Engineer: This site mixes exposed aromatic and aliphatic side chains with charged ones, so a binder has to cover greasy surface without stranding a charge. The target is a DUF1857 domain-containing protein from Pseudomonadota, and the design is a 91-residue minibinder.

Target sequence: MRFSHLIQINDPLNPLIDPLSREQLWRGLVYRAENPLPFVLGLDDCRIVARTERTLRRELHFGSLTVRDRVTLDPMHRVRYETRAGGGLPASSLVMTIEEPCDGELVVRFDYETLRRAGDAPGEEFYNAFLKKAYVEADIDTIRTIRRLVVENLL

Starting binder: MIIFRIDGFDLELTEEEYRLLMRIFRVATAHGFAPDPETLAEMASNIFDDEDRDVILSIIDKLEARGVDPDLVEVLREILREIRRRRRRRR

Predicted starting complex, target first:
């Protein structure tokens, strides 16, 4: 399955949107990778088990389930999360890309990719539709949380 | 009332039913996960309690009346079982 959508961060034509600088947005995206608990419902704990300047290897705990991922950072541009198949989870990726289509506009593109799982039979369209809807809502909440952290001077 | 449309098929949900389903799936979506139903129920079961029981049952009734999406029904039934299990421990 592949699914992509955009979230508008700045719109110079809409005064109701408090702007974020590219630097603030980038710090927020990195903060999410390093401190996912405020962003991720149901996550009990996250341990960074290895780190380089541009990568993180993480352990994520959802109750008894442990998920291991790798995060790749392309500064001021993109964060990539990747997981391998295992433990009832297919191999998957989430890429968050900062884009400036026009001067003063700022958007994030979210790209989801996952390998098909067992049980992906015809007639499961509601399950997949809810999953895609949840991706969009989670990403809206990610941006909302970043804005809140900036306002609170925690970024 | 929120209407989900898939291939000419509509599912009408109250706001409360919709919000509950989104809480389930949001547990799974943090990094683009696409868990199988048993794993999704395991990931989601600890964020619900006895107050959610009637809403979960209502969603199950709607799905079963349409004869579709047995995987989602299985997730919801497993969450109900975990709620019941935790209630017994508190007594």
């Amino acid at each position: 399955m592949r699914f992509s959508h955009l979230i508008q961060i700045n719109d110079p034509l809409n005064p109701l949107i408090d702007p974020l600088s590219r630097e603030q947005l980038w710090r927020g995206l990195v903060y999410r990778a390093e401190n996912p608990l405020p962003f991720v419902l149901g996550l009990d704990d996250c341990r960074i088990v290895a780190r380089t300047e541009r990568t993180l290897r993480r352990e994520l705990h959802f109750g008894s389930l442990t998920v291991r991922d790798r995060v790749t950072l392309d500064p001021m541009h993109r964060v990539r999360y990747e997981t391998r198949a295992g433990g009832g989870l297919p191999a998957s990726s989430l890429v968050m890309t900062i884009e400036e289509p026009c001067d003063g506009e700022l958007v994030v593109r979210f790209d989801y990719e996952t390998l098909r799982r067992a049980g992906d039979a015809p007639g499961e369209e509601f399950y997949n539709a809810f999953l895609k809807k949840a991706y969009v809502e989670a990403d809206i909440d990610t941006i909302r949380t970043i804005r809140r952290l900036v306002v609170e001077n925690l970024l | 009332m929120i209407i989900f449309r898939i291939d000419g098929f509509d599912l009408e949900l109250t706001e409360e039913e919709y919000r509950l389903l989104m809480r389930i799936f949001r547990v799974a979506t943090a990094h683009g996960f696409a868990p199988d139903p048993e794993t999704l129920a395991e990931m989601a079961s600890n964020i619900f309690d006895d107050e959610d029981r009637d809403v979960i049952l209502s969603i199950i009734d709607k799905l079963e009346a349409r004869g579709v999406d047995p995987d989602l029904v299985e997730v919801l039934r497993e969450i109900l079982r975990e709620i019941r299990r935790r209630r017994r421990r508190r007594r």

Analyst: Every structure and binding effect here is computed, and none is measured. Each mutant is compared with the template, the best design so far.

Engineer: Take F25M, A30F and M43H. Binder Phe25 lies against target Tyr127, Phe130 and Leu131, Ala30 hydrogen-bonds through its backbone to target Arg32, and Met43 touches target Phe62 and Leu65.

Analyst: Together they are predicted to weaken binding. Met25 keeps the same partners and His43 bonds to target Phe62's backbone. Phe30 reaches target Leu60, Phe62 and Val67 but loses the Arg32 bond. Neighbouring binder residues lose contacts, suggesting crowding.

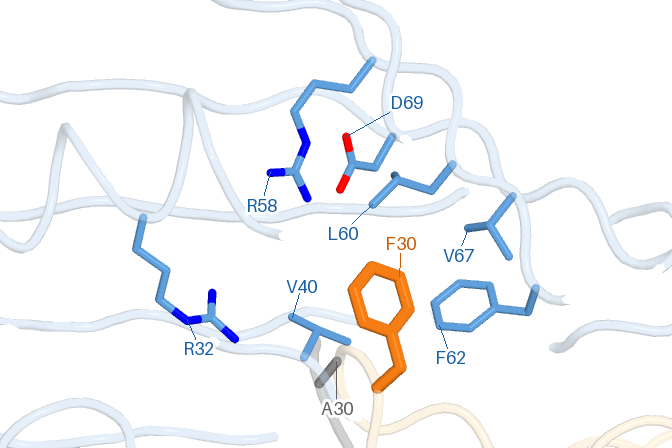
A30F beside target Arg32, Leu60, Phe62 and Val67, with the old side chain gray, the new one orange and target residues blue. In every panel, a dashed line is a polar contact in that particular model; a bond that most other predictions lack is treated as absent in the text.

Engineer: What about F25I, A34P and L40V? Besides Phe25, these replace loop residue Ala34, against target Thr114, and Leu40, against target Tyr127.

Analyst: This mutant is far less likely to bind, by the model, and has no reliable placement on the target. Beta-branched residues may strain the helices, or proline the loop.

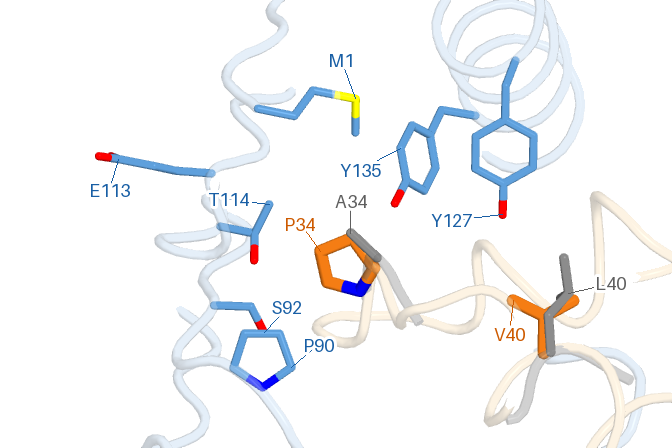
A34P and L40V near target Thr114 and Tyr127.

Engineer: And V27A? In the binder's first helix, Val27 meets target Leu41 and Phe62.

Analyst: It is predicted to be neutral. Alanine only grazes those residues, so valine's extra bulk seems dispensable.

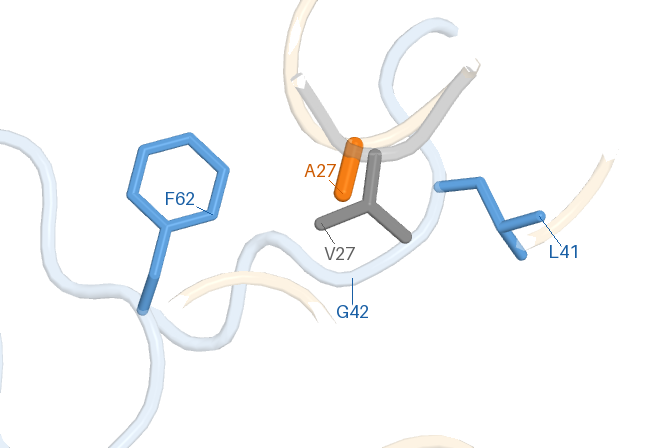
V27A with target Leu41 and Phe62.

Engineer: How do D36P and M43S fare? Binder Asp36 makes a backbone-to-backbone hydrogen bond with target Gly88, and Met43 covers target Phe62 and Leu65.

Analyst: The pair is expected to reduce affinity. Proline has no amide hydrogen to donate, and the Gly88 bond disappears, while Ser43 keeps only Leu65. Either loss could matter.

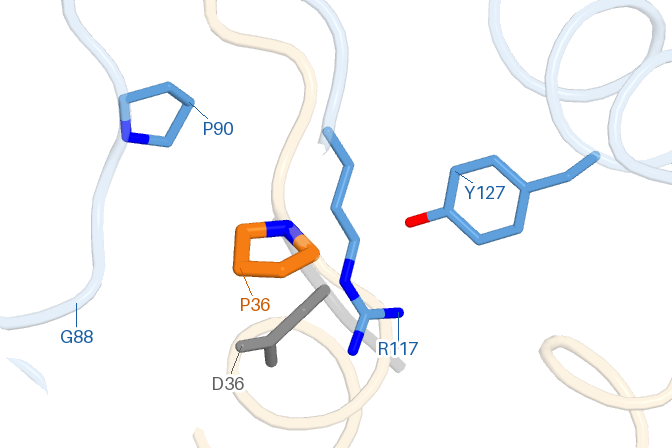
D36P near target Gly88 and Pro90.

Engineer: Suppose Met43 becomes aromatic, with I6H and M43Y. Ile6, on the binder's first strand, touches target Glu125, Phe126 and Ala129.

Analyst: The model finds binding about equally likely. His6 keeps those partners, and Tyr43 holds target Leu65 without Phe62. Both positions appear to have some latitude.

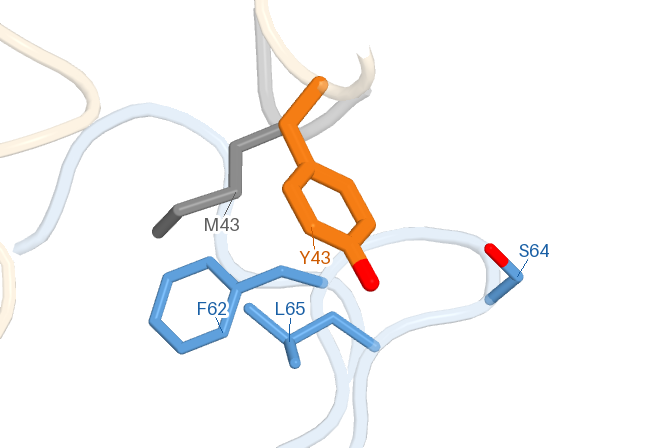
M43Y with target Phe62, Ser64 and Leu65.

Engineer: Consider D7N, F25R and M43S. Binder Asp7 sits near the like charge of target Glu125, while Phe25 and Met43 cover their hydrophobic patches.

Analyst: That combination is predicted to be deleterious. Asn7 touches target Ala129 and Ser43 touches Phe62. Arg25 leaves target Tyr127 and Leu131 and approaches Lys133. Lost packing and repulsion are plausible causes, though Arg25 is not isolated.

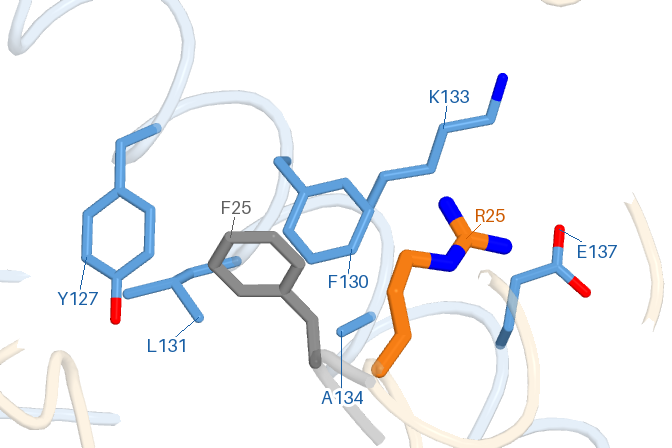
F25R among target Tyr127, Phe130, Leu131 and Lys133.

Engineer: What does E42K do? Glu42, in the binder's second helix, hydrogen-bonds to target Ser64.

Analyst: Expected affinity hardly moves. Lysine gives up the bond and merely brushes target Phe62, so that bond probably contributes little.

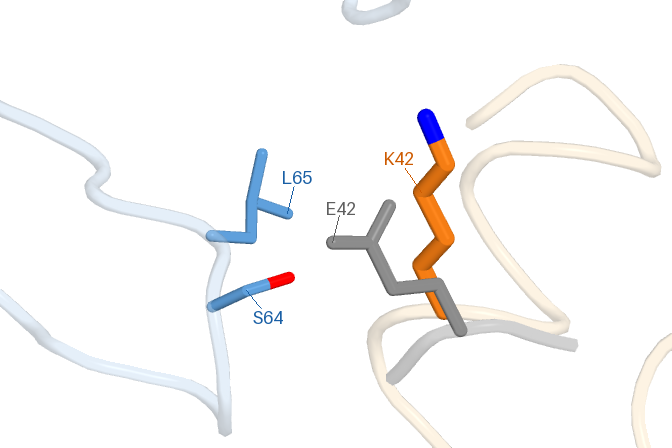
E42K near target Ser64 and Leu65.

Engineer: And Y18A with L40F? Binder Tyr18 hydrogen-bonds to target Glu137, and Leu40 rests on target Tyr127.

Analyst: They make binding less likely, by the model. Phe40 adds target Phe130, but Ala18 has no lasting contact, and binder Ala30 loses its Arg32 bond. The added ring apparently fails to compensate, or itself disturbs the fit.

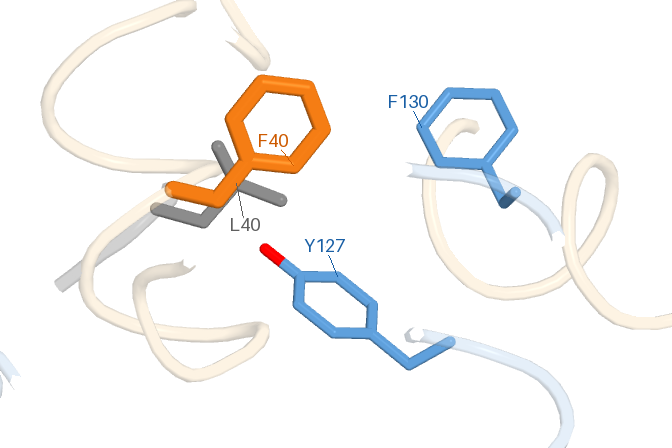
L40F with target Tyr127 and Phe130.

Engineer: What about F9K? Phe9, on the binder's second strand, leans on target Phe126.

Analyst: It is predicted to strengthen binding. Lysine still touches Phe126 and adds a salt bridge to target Glu125. Its hydrocarbon stem and charged tip likely suit an aromatic ring beside an acid. This becomes the template.

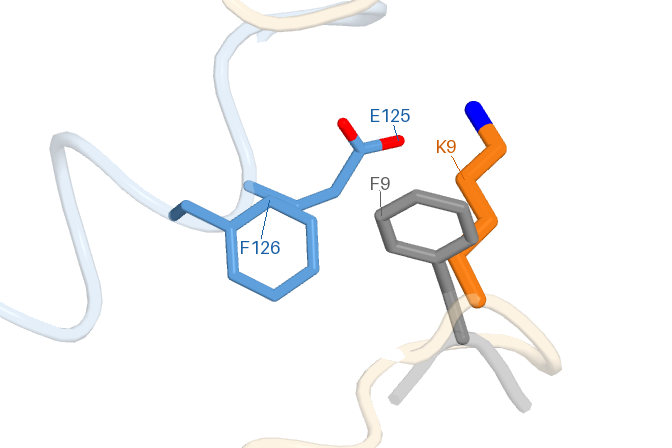
F9K with target Glu125 and Phe126.

Engineer: Take L11F and L21Y. Binder Leu11 touches target Phe126 and Phe130, and Leu21 also meets Phe130.

Analyst: Expected affinity falls sharply. Tyr21 stays on Phe130, but Phe11 and binder Leu13 lose it, and Lys9 loses its salt bridge. The larger rings probably overfill this cluster.

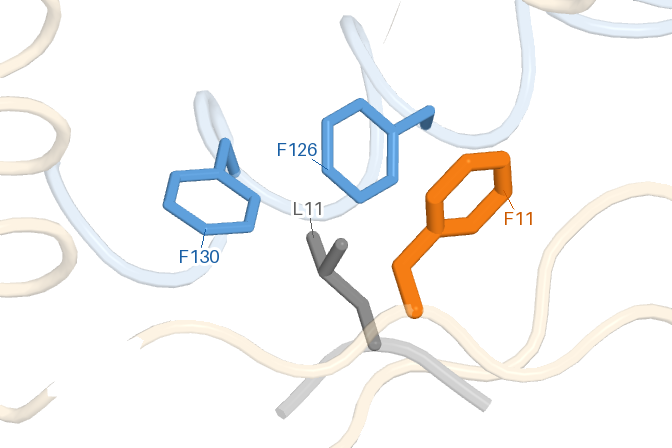
L11F with target Phe126 and Phe130.

Engineer: How about T29A and F33L? Binder Thr29 faces target Ala134, Tyr135 and Ala138. Phe33 reaches target Val67, Thr83 and Leu89, with its backbone bonded to Tyr135.

Analyst: The mutant is more likely to bind, by the model, and both changes enter the template. Ala29 keeps Ala134 and Tyr135, Leu33 keeps Val67, Thr83 and the backbone bond, and binder Gly32 gains a bond to target Ser92. Smaller side chains may let the loop settle.

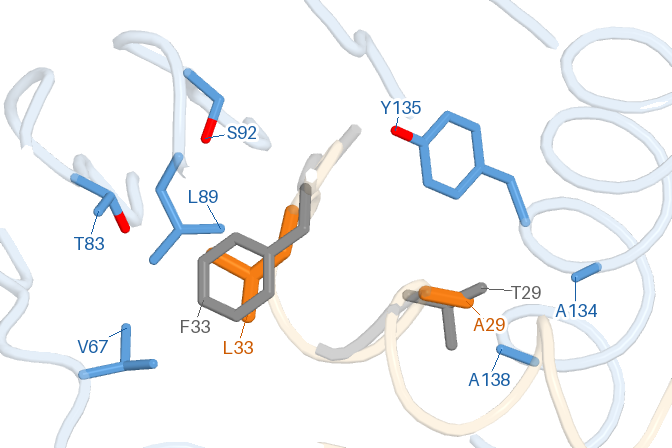
T29A and F33L among target Val67, Thr83, Ala134 and Tyr135.

Engineer: And L21V with A34N? Binder Leu21 contacts target Phe130, and Ala34 contacts target Thr114.

Analyst: They are expected to enhance affinity, and both are carried forward. Val21 retains Phe130, while Asn34 extends to target Arg117 and Leu131 as well. That wider reach may help, though the credit cannot be divided.

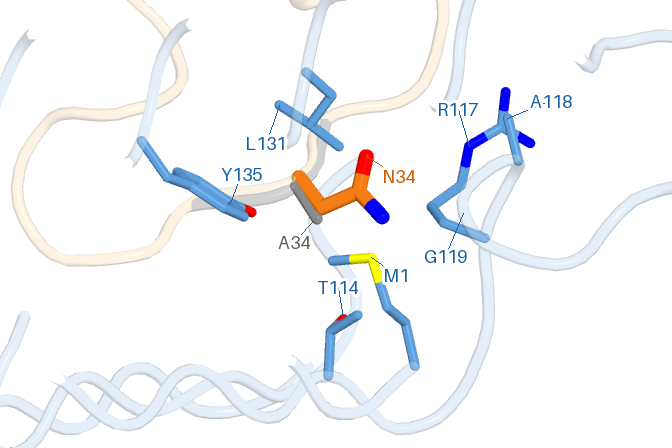
A34N with target Thr114, Arg117 and Leu131.

Engineer: What does D7N do alone? Binder Asp7 still sits close to target Glu125.

Analyst: The predicted effect is neutral. Asparagine swaps repulsion for a hydrogen bond to Glu125, perhaps worth little where water competes. The template keeps Asp7.

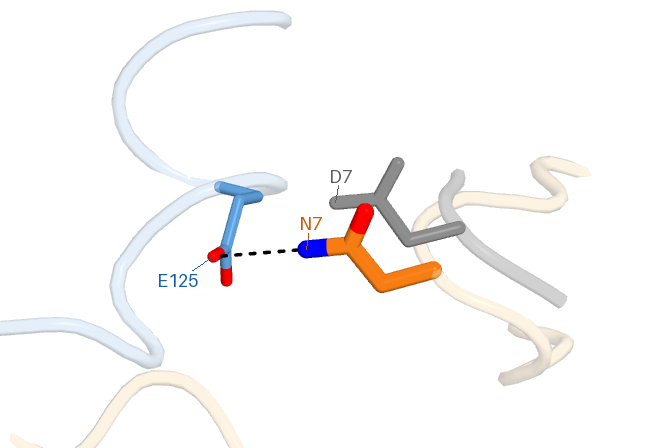
D7N beside target Glu125.

Engineer: And D36K, where the binder's backbone pairs with target Gly88?

Analyst: Binding is predicted to stay about the same. Lysine keeps that bond, although its charge nears target Arg117. The backbone seems more important here than the charge.

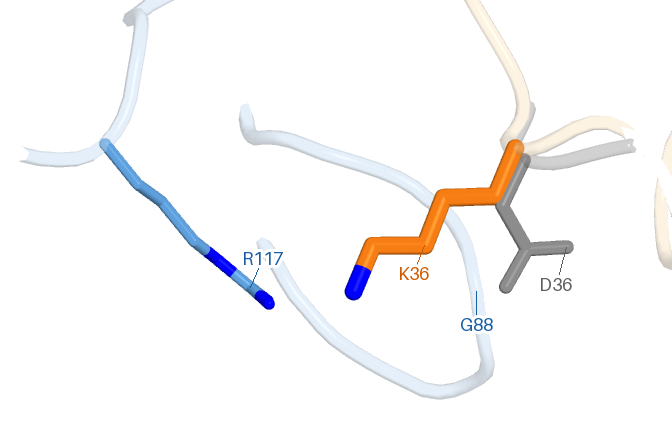
D36K with target Gly88 and Arg117.

Engineer: A29S adds just a hydroxyl where binder Ala29 meets target Ala134 and Tyr135. Does that matter?

Analyst: It is predicted to weaken binding. The partners are unchanged, so contacts alone don't explain it. Burying a hydroxyl may be costly, and serine also favors helices less than alanine does.

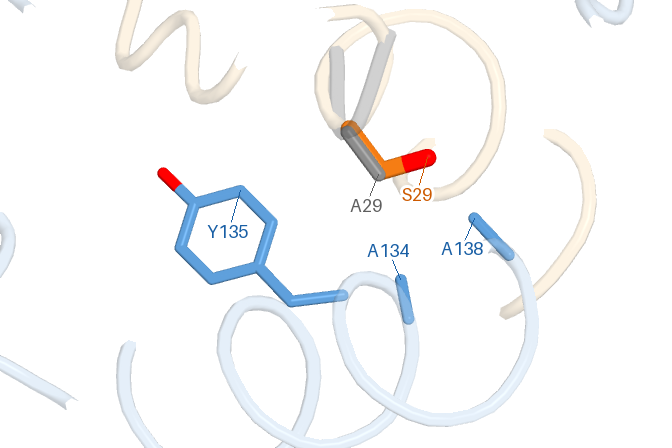
A29S facing target Ala134, Tyr135 and Ala138.

Engineer: Consider R23N and N34R. Binder Arg23 touches target Leu41, and Asn34 touches target Thr114, Arg117 and Leu131.

Analyst: By the model, binding becomes less likely. Asn23 keeps Leu41, while Arg34 leaves Arg117, forms a salt bridge with target Glu124 and hydrogen-bonds to Asn128. These attractive contacts leave the decline unexplained.

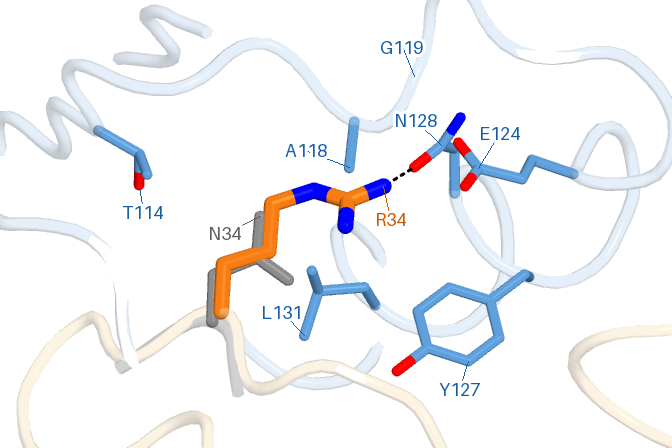
N34R near target Thr114, Glu124 and Asn128.

Engineer: What about I6A, D71A and R89A? Binder Ile6 touches target Glu125 and Phe126. Asp71 has a backbone bond to target Glu124 but sits near its negative charge. Arg89 has no persistent target contact.

Analyst: The set is predicted to be beneficial and becomes the template. Ala6 keeps its partners, and Ala89 stays clear. Ala71 touches target Glu124 and Tyr127 and pairs backbones with Gly123. Relieved repulsion is a plausible reason, though no change is isolated.

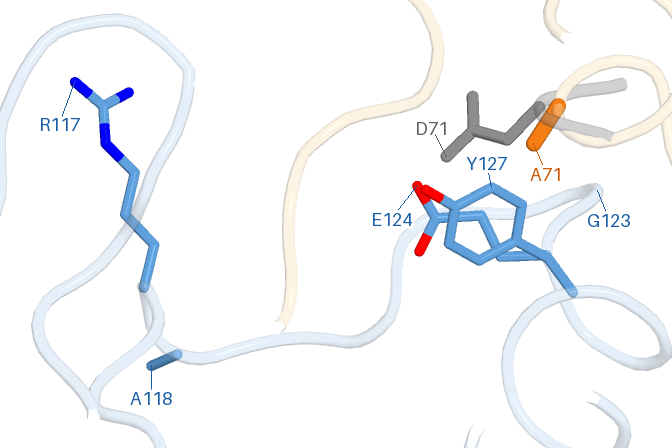
D71A with target Gly123, Glu124 and Tyr127.

Engineer: And A30G with D36K? Binder Ala30 touches target Val40 and bonds to Arg32, while Asp36 bonds to target Gly88.

Analyst: Expected affinity is essentially unchanged, so the template stands. Gly30 loses Val40, but both backbone bonds survive, which may explain the tolerance.

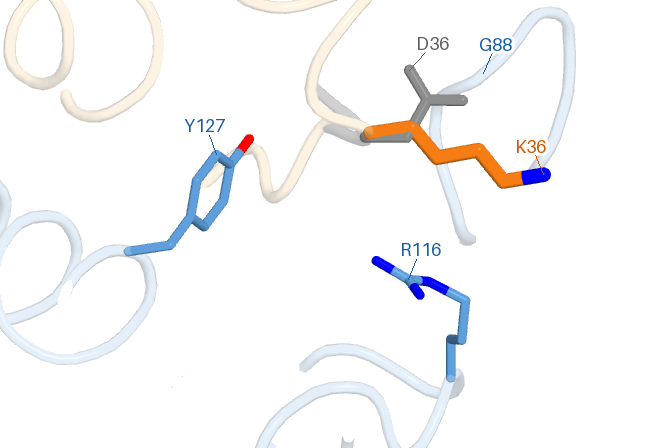
D36K near target Gly88 and Arg116.

Engineer: Which design comes out best overall?

Analyst: The one carrying I6A, F9K, L21V, T29A, F33L, A34N, D71A and R89A. It is far more likely to bind than the start, by the model, and its interface is predicted with confidence.

Final binder: MIIFRADGKDLELTEEEYRLVMRIFRVAAAHGLNPDPETLAEMASNIFDDEDRDVILSIIDKLEARGVDPALVEVLREILREIRRRRRARR

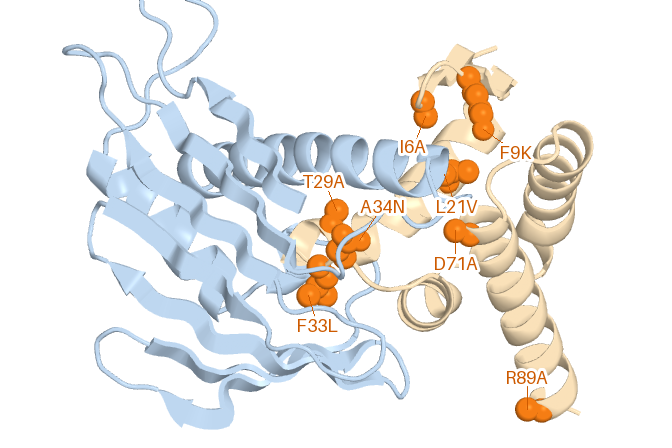
The final complex, with the target pale blue, the binder pale orange and side chains that differ from the start as orange spheres.

Engineer: So what does this target want?

Analyst: The predictions favor hydrophobic cover for target Phe126, Tyr127 and Phe130, supplied by binder Phe4, Leu11, Val21, Phe25 and Leu40, and for target Phe62 and Leu65, supplied by Met43. They favor alanine at binder position 29 and, within combined changes, leucine at 33 and asparagine at 34. Binder backbone bonds to target Arg32, Gly88 and Tyr135 look worth preserving.

Near target Glu124 and Glu125, they favor lysine at binder position 9, although its salt bridge is absent from the final model, and probably an uncharged residue at 71. Binder Arg26 pairs with target Glu137 and Asp141.

They disfavor serine at 29. Less certainly, since these came with other changes, they argue against rings at binder positions 11, 21 and 30, proline at 34 or 36, and replacing Phe25.